Antibody side chains at the surface of YebG

The target is YebG, a small uncharacterized protein from Escherichia coli O6:H1. The site combines a helical surface with a proline-containing loop toward the C-terminus, and the binder is an antibody Fv.

Target sequence: MAVEVKYVVIREGEEKMSFTSKKEADAYDKMLDTADLLDTWLTNSPVQMEDEQREALSLWLAEQKDVLSTILKTGKLPSPQVVGAESEEEDASHAA

Starting Fv: VH: EVTLKESGPALVKPTQTLTLTCTFSGFSLRTSGVDVGWIRQPPGKALEWLANITAYDFKAYNPSLKNRLTISKDTSKNQVVLTMTNMDPVDTATYYCARIVYLVITVWGQGTMVTVSS VL: DIQMTQSPSSLSASVGDRVTITCLASEDIRNLLAWYQQKPGKAPKLLIYAADDLQSGVPSRFSGSGSGTDYTLTISSLQPEDFATYYCQQYYRLPWTFGGGTKVEIK

Co-folded model of the target and the binder:
């Protein structure tokens, strides 16, 4: 007999995604908060966007925030190499 | 060590739906900038990109396949699933899943040969 | 879609030879180009990304160069294990597209 524990992220009564660890669920929930802020801020963008497109872009940028931050700070695309604190391992440890 | 392994039928009849499962280990599809994708290679022909899926379920598909593709994941099982409808003999190919980091295909699975014939 | 034209389609070379493979993109891809090596019956292996960045564990005899639309993979001194098919791939814009391949054979 196996018991599985899952953590479900719910927004406005709708299940968004489930995870096997609380840490991963909390990270996703924080990503959704970031997306909501980006969406709110982008409503004042002079770039014309449909609401659905703006929401989708906001979610994608929130998921990719470490890539975006790297571009803004360094002026370069991030490297796919695992190099200490700058690798995908670092991204996973920074998700908390 | 990062590995990916494709599983599914070796033979599919025309018009049937192909379902392929990619089971991976050594990484999590919960990390920003890490995606899983599918690429195919018909015998003696060029590699063709099919689809990508991100940790938070963003999906992209090759438009040339006329909405025949669906990609999904099961993060609890470390699996990504590709479904391709209305198979035709021209879809005979080796199908690869792959780990993508910051847009770069870094590791390929071993591939699975799918033959489409009567 | 961005078309990738790879040349030559095949070549014969001896161990120790300098080998050059060219990849031409139909439009500027801003160095977002990867090179792969594929041996018969095996999956492709990443050699180079971002046009000239060497993947970890890949021998230094492999190098990439180019910009804009014109890119080159160079093997400075061909080794027995380098007989394979080589592919370029752009990842500047979806759909990602691959070159037709260059088969490097023993002379």
């Amino acid at each position: 007999m196996a018991v599985e524990v899952k953590y479900v992220v719910i927004r406005e009564g709708e299940e968004k995604m489930s995870f096997t660890s609380k840490k991963e669920a909390d990270a996703y929930d924080k990503m959704l908060d970031t997306a909501d802020l980006l969406d709110t801020w982008l409503t004042n963008s002079p770039v014309q966007m449909e609401d659905e497109q703006r929401e989708a872009l906001s979610l994608w940028l929130a998921e990719q925030k470490d890539v975006l931050s790297t571009i803004l700070k360094t002026g370069k695309l991030p490297s796919p190499q695992v190099v200490g604190a700058e690798s995908e391992e670092e991204d996973a440890s920074h998700a908390a | 060590e990062v590995t990916l392994k494709e599983s599914g039928p070796a033979l599919v009849k025309p018009t049937q739906t192909l379902t392929l499962t990619c089971t991976f280990s050594g990484f999590s599809l919960r990390t920003s900038g890490v995606d899983v994708g599918w690429i195919r290679q018909p015998p003696g022909k060029a590699l063709e990109w099919l689809a990508n899926i991100t940790a938070y379920d963003f999906k992209a598909y090759n438009p040339s396949l006329k909405n025949r593709l669906t990609i999904s994941k099961d993060t609890s099982k470390n699996q990504v699933v590709l479904t391709m409808t209305n198979m035709d003999p021209v879809d005979t190919a080796t199908y690869y899943c792959a780990r993508i980091v910051y847009l770069v295909i870094t590791v390929w699975g071993q591939g699975t040969m799918v033959t489409v014939s009567s | 879609d961005i078309q990738m034209t790879q040349s030559p389609s095949s070549l014969s070379a001896s161990v120790g030879d300098r080998v050059t493979i060219t990849c031409l993109a139909s439009e500027d891809i801003r160095n977002l180009l990867a090179w792969y090596q594929q041996k018969p019956g095996k999956a492709p292996k990443l050699l180079i990304y971002a046009a000239d960045d060497l993947q970890s564990g890949v021998p230094s005899r492999f190098s990439g160069s180019g910009s804009g639309t014109d890119y080159t993979l160079t093997i400075s001194s061909l080794q027995p294990e380098d007989f394979a098919t080589y592919y370029c791939q752009q990842y500047y814009r979806l759909p990602w597209t691959f070159g037709g391949g260059t088969k490097v054979e023993i002379k």

Every structure and binding outcome here is a computer prediction, with nothing measured. Antibody residues carry H: or L: for the heavy or light chain, numbered sequentially along each chain; target residues have no prefix. Each variant is built on the best design so far, the template.

At the start, CDR-H2 gathers around the target's Glu63, which hydrogen bonds to H:Thr54 and the backbones of H:Ala55 and H:Tyr56. H:Tyr56 also lies against Tyr28 and Met31, and H:Phe58 against Leu59 and Trp60. CDR-H3 and the light chain hold the loop from Leu77 to Gln81.

The first variant, H:Arg30→Ser + H:Ala55→Ile + L:Gln55→Phe, is predicted to bind better and becomes the template. In CDR-H1, serine gives up a salt bridge to Glu24 and only grazes that residue, while H:Ser32 moves its hydrogen bond from the Glu63 backbone to Asp66. The other two changes exchange hydrogen bonds for packing, H:Ile55 against Glu63 and L:Phe55, in CDR-L2, against Gln81. Added nonpolar contact may outweigh the lost polar interactions, but this variant alone cannot apportion the credit.

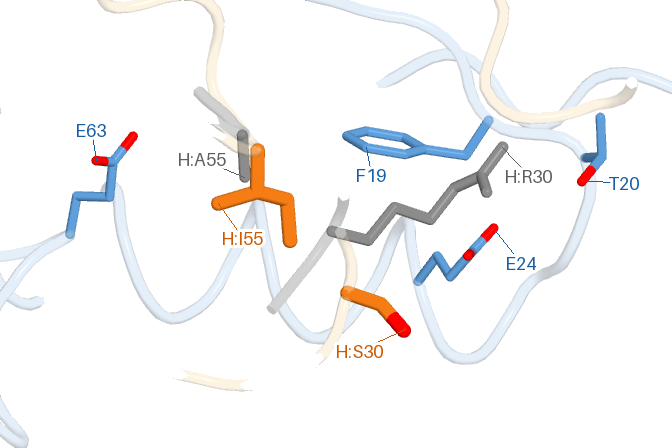
H:Arg30→Ser + H:Ala55→Ile near Phe19, Glu24 and Glu63, with old side chains in gray, new ones in orange and target residues in blue. Each close-up shows one of several predicted models, with close polar atoms joined by dashes; the text follows the consensus of the predictions, so the two can differ.

H:Phe58→Glu comes out about level in the prediction, so the template stays. This CDR-H2 position keeps touching Trp60 and Glu63, but loses Leu59 and brings a negative charge close to that of Glu63, whose hydrogen bonds to H:Thr54 and the H:Tyr56 backbone disappear. New contacts elsewhere, with Val83 and Gly84, may compensate. The aromatic ring appears dispensable.

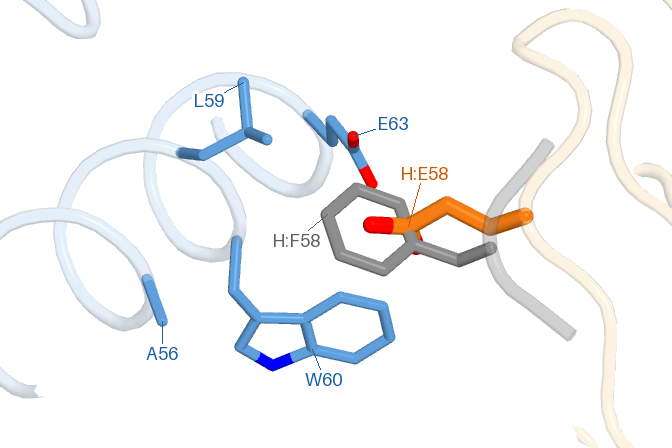
H:Phe58→Glu beside Leu59, Trp60 and Glu63.

H:Thr54→Ser + H:Ile55→Gly + H:Phe58→Tyr underperforms in silico and is dropped. Serine preserves the hydrogen bond to Glu63 without threonine's packing, glycine scarcely reaches the target, and tyrosine retains only Trp60 among phenylalanine's partners. H:Tyr56 also loses its contact with Phe19 and its backbone bond to Glu63. Trimming two adjacent side chains plausibly leaves CDR-H2 looser and less well packed.

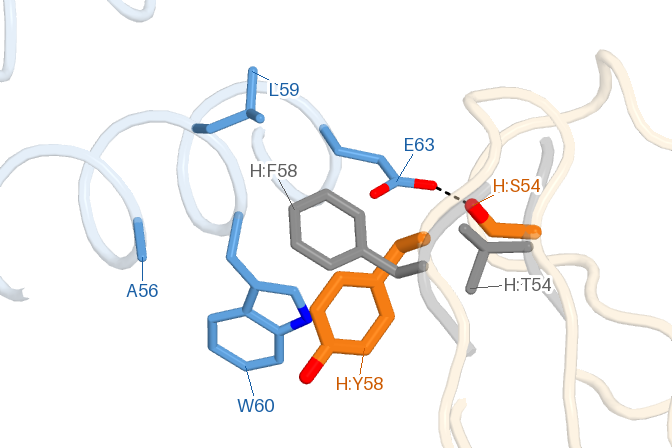
H:Thr54→Ser + H:Phe58→Tyr with Leu59, Trp60 and Glu63.

In CDR-H3, H:Tyr102→Thr probably comes out behind in the prediction and is not kept. Tyrosine spans Val67 on the helix and Pro78 and Ser79 on the loop. Threonine hydrogen bonds to the Pro78 backbone and touches Pro78 and Val83, but no longer reaches Val67 or Ser79, and H:Ser32 switches from Asp66 back to the Glu63 backbone. If the loss is real, a ring large enough to bridge helix and loop may be worth more than the new polar contact.

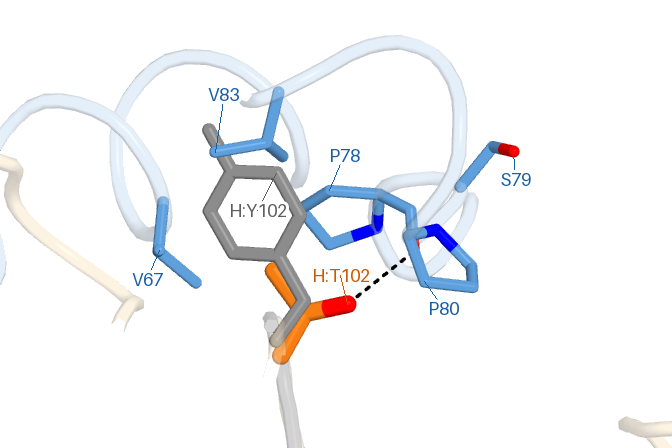
H:Tyr102→Thr among Val67, Pro78, Ser79, Pro80 and Val83.

L:Arg93→Ser leaves predicted binding essentially unchanged, and the template keeps its arginine. Neither side chain at this CDR-L3 position makes a lasting contact with YebG, which fits the outcome. Elsewhere, H:Asp35 now sits near the like-charged Glu63, at no evident cost.

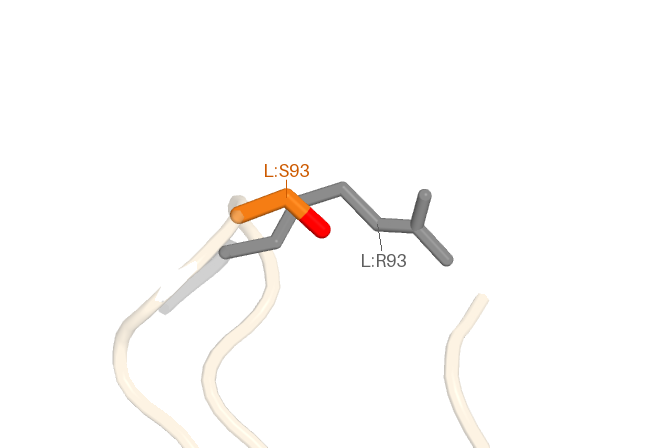
L:Arg93→Ser, with no target residue close enough to draw.

H:Thr54→Tyr + H:Tyr56→Phe + L:Phe55→Tyr is predicted to bind worse and is set aside. H:Tyr54 rests against Trp60, abandoning threonine's hydrogen bond and packing with Glu63. H:Phe56 keeps the old ring's neighbors and adds Ala27, but without a hydroxyl it loses the template's hydrogen bond to the Tyr28 backbone. L:Tyr55 meets Gln81 as phenylalanine does. The heavy-chain changes therefore look the likelier causes, although neither is tested alone.

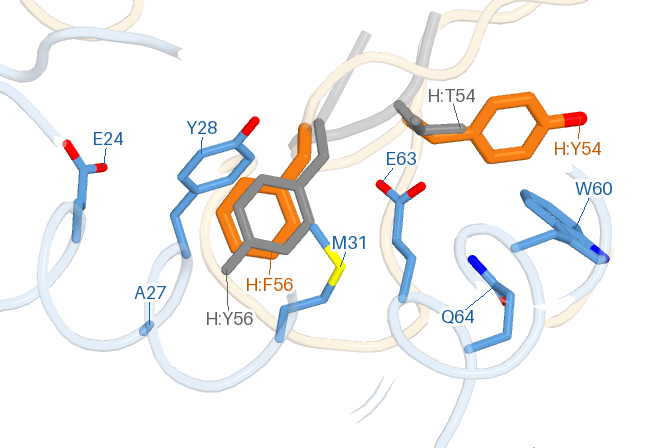
H:Thr54→Tyr + H:Tyr56→Phe with Ala27, Tyr28, Met31, Trp60 and Glu63.

With H:Tyr56→Lys, the design falls far behind in the prediction, and the template stands. The tyrosine nestles among Phe19, Tyr28, Met31 and Glu63, a largely hydrophobic patch well suited to a broad ring. The lysine variant cannot be placed reliably on the target, so there are no new contacts to read. Presumably a flexible, charged chain fills this space poorly, even with a glutamate nearby.

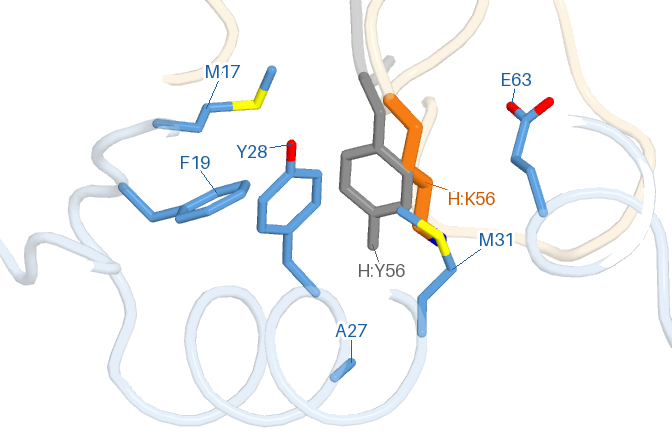
H:Tyr56→Lys with Phe19, Tyr28, Met31 and Glu63.

H:Ile55→Ala + H:Phe58→Met underperforms the template in silico and is discarded. Alanine recovers its backbone hydrogen bond to Glu63 at the expense of isoleucine's packing, while methionine holds Leu59 and Trp60 but not Glu63. H:Ser32 leaves Asp66, and H:Asp57 loses touch with Met17. Since H:58 tolerates even glutamate, suspicion falls mainly on the smaller side chain at H:55.

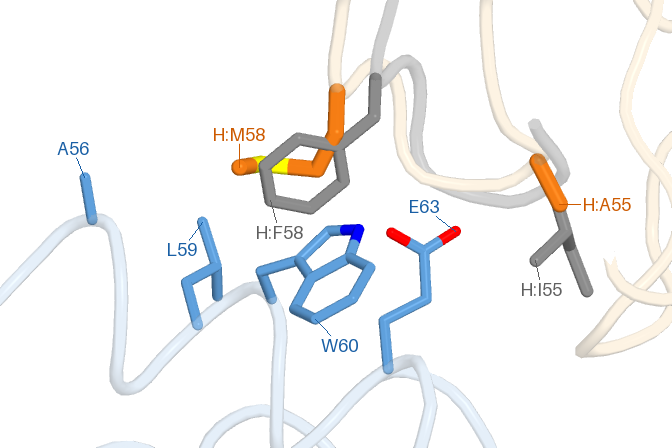
H:Ile55→Ala + H:Phe58→Met near Leu59, Trp60 and Glu63.

For H:Ile55→Ala + L:Asn31→Ser, predicted binding is worse, so neither change is carried forward. L:31, in CDR-L1, has no stable target contact before or after. Alanine again exchanges packing on Glu63 for a backbone hydrogen bond, and H:Ser32 again shifts from Asp66 to the Glu63 backbone. The repeated pattern points to the missing isoleucine.

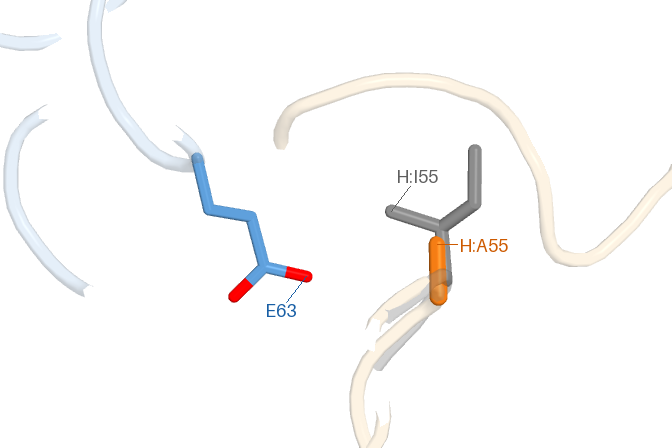
H:Ile55→Ala beside Glu63.

H:Phe58→Ser + L:Leu32→Met outperforms the template in silico and replaces it. Serine lets go of Leu59, still touches Trp60, and hydrogen bonds to Glu63, which loses its bond to the H:Tyr56 backbone. In CDR-L1, methionine lies against Leu77 just as leucine does. A small hydroxyl donor is a natural partner for a carboxylate, making serine the tempting explanation, but a contribution from methionine cannot be excluded.

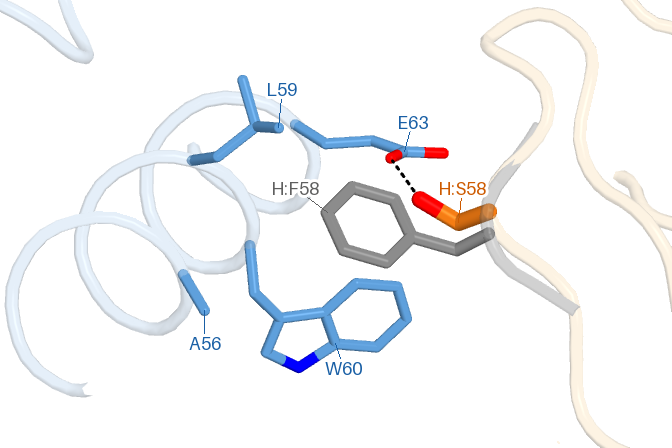
H:Phe58→Ser with Leu59, Trp60 and Glu63.

H:Asp35→Glu comes out slightly ahead in the prediction and joins the template. The change lengthens a CDR-H1 side chain by one methylene while preserving its charge. Neither residue engages the target consistently, so the contacts do not explain this small gain.

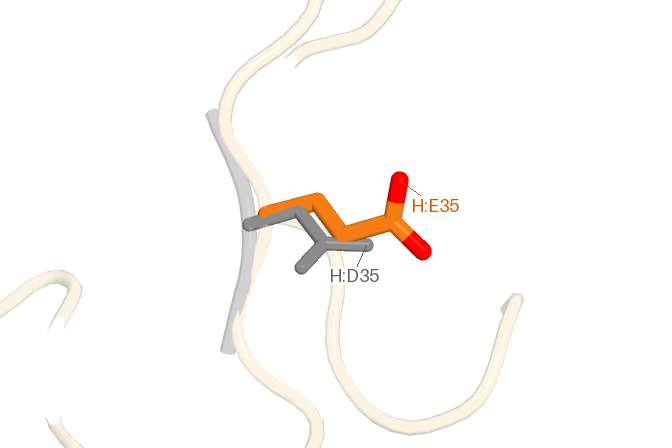
H:Asp35→Glu, with no target residue near enough to show.

On its own, H:Ile55→Ala is predicted to bind worse, and isoleucine stays. In the current template it leans on Phe19. Alanine loses that contact, and H:Ser30 no longer packs against Glu24. Backbone hydrogen bonds from H:55 and H:56 to Glu63 return, and H:Thr31 picks up His94, yet these do not make up the difference. This isolates the preference for isoleucine over alanine and suggests that nonpolar bulk is what counts here.

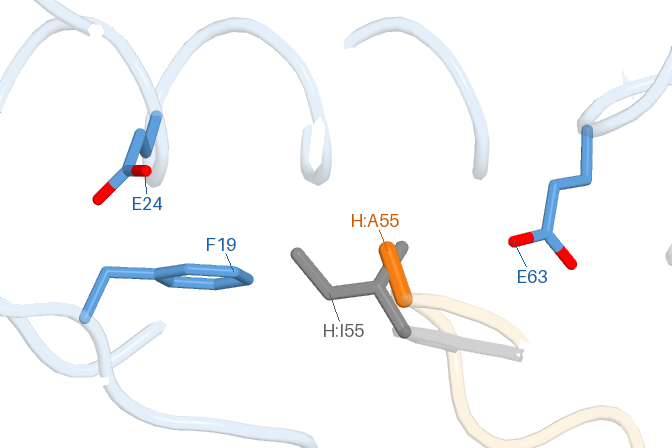
H:Ile55→Ala with Phe19, Glu24 and Glu63.

H:Thr31→Leu + H:Ser58→His + L:Met32→Leu roughly ties with the template in silico and is not adopted. H:Leu31, in CDR-H1, keeps threonine's contact with Val83, and L:Leu32 keeps methionine's with Leu77. Histidine preserves the hydrogen bond to Glu63 and touches Trp60, which serine no longer does in this template. Each position seems to go on doing its job, though opposing effects could be canceling.

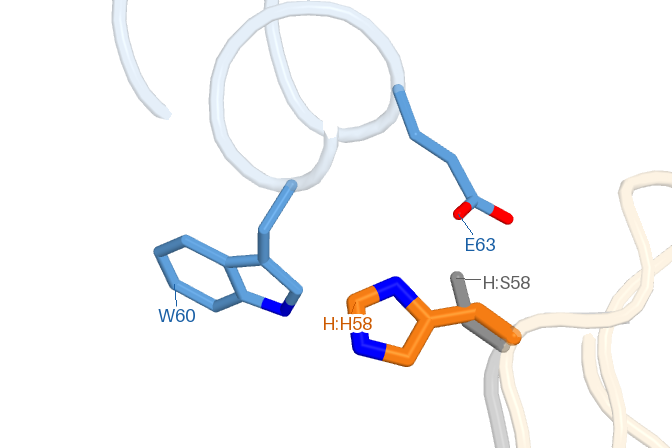
H:Ser58→His beside Trp60 and Glu63.

H:Ile55→Val + H:Tyr56→Arg is predicted to bind far worse, leaving the template as it is. Both original residues contact Phe19, and the tyrosine also meets Tyr28, Met31 and Glu63. No dependable bound arrangement emerges for the variant. The shorter valine may contribute, but the resemblance to the lysine result suggests that the main problem is a positive charge replacing the ring.

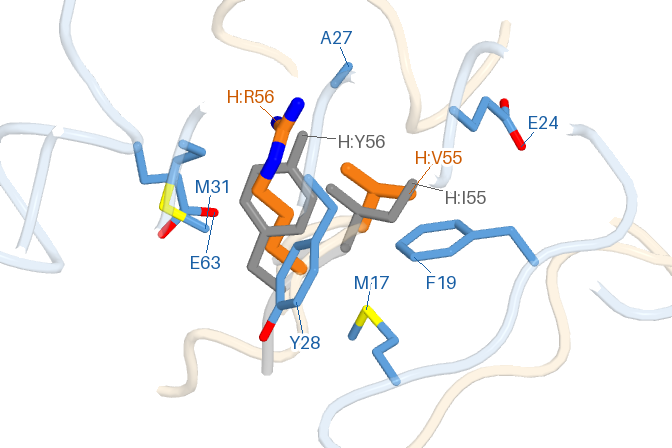
H:Ile55→Val + H:Tyr56→Arg with Phe19, Tyr28, Met31 and Glu63.

The best design overall carries H:Arg30→Ser + H:Asp35→Glu + H:Ala55→Ile + H:Phe58→Ser + L:Leu32→Met + L:Gln55→Phe. It is predicted to bind far better than the starting Fv, with moderate confidence in the modeled interface.

Final Fv: VH: EVTLKESGPALVKPTQTLTLTCTFSGFSLSTSGVEVGWIRQPPGKALEWLANITIYDSKAYNPSLKNRLTISKDTSKNQVVLTMTNMDPVDTATYYCARIVYLVITVWGQGTMVTVSS VL: DIQMTQSPSSLSASVGDRVTITCLASEDIRNMLAWYQQKPGKAPKLLIYAADDLFSGVPSRFSGSGSGTDYTLTISSLQPEDFATYYCQQYYRLPWTFGGGTKVEIK

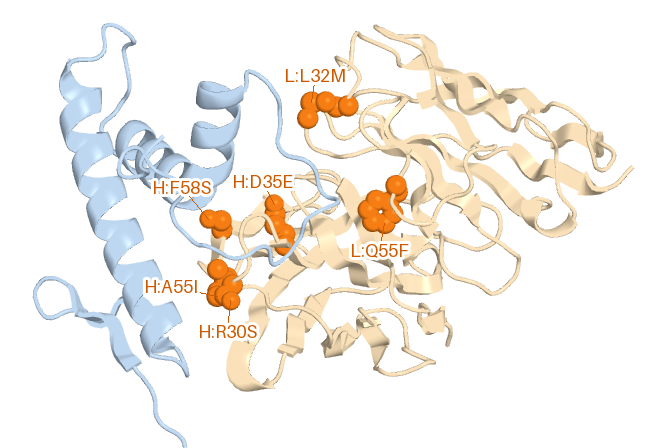
The whole final complex, with YebG in pale blue, the Fv in pale orange and side chains that differ from the start as orange spheres.

Against this target, the predictions favor a CDR-H2 that covers the hydrophobic patch: tyrosine at H:56 among Phe19, Tyr28 and Met31, with a bulky nonpolar isoleucine at H:55 against Phe19. Beside them, they favor neutral hydrogen-bond donors for Glu63, threonine at H:54 and serine at the more permissive H:58, where histidine also appears acceptable. H:Ser30 and H:Ser32 add hydrogen bonds to the acidic Glu24 and Asp66.

Along the target's loop, the favored design presents mostly aromatic and nonpolar side chains. Tyrosine is probably preferable at H:102, where it bridges Val67, Pro78 and Ser79. L:Phe55 lies against Gln81, and either methionine or leucine at L:32 covers Leu77. H:Val101, H:Val104 and L:Tyr49 surround Pro80, though no variant tests them. Above all, the predictions argue against lysine or arginine at H:56, and then against shrinking H:55 to alanine, even when doing so restores backbone hydrogen bonds.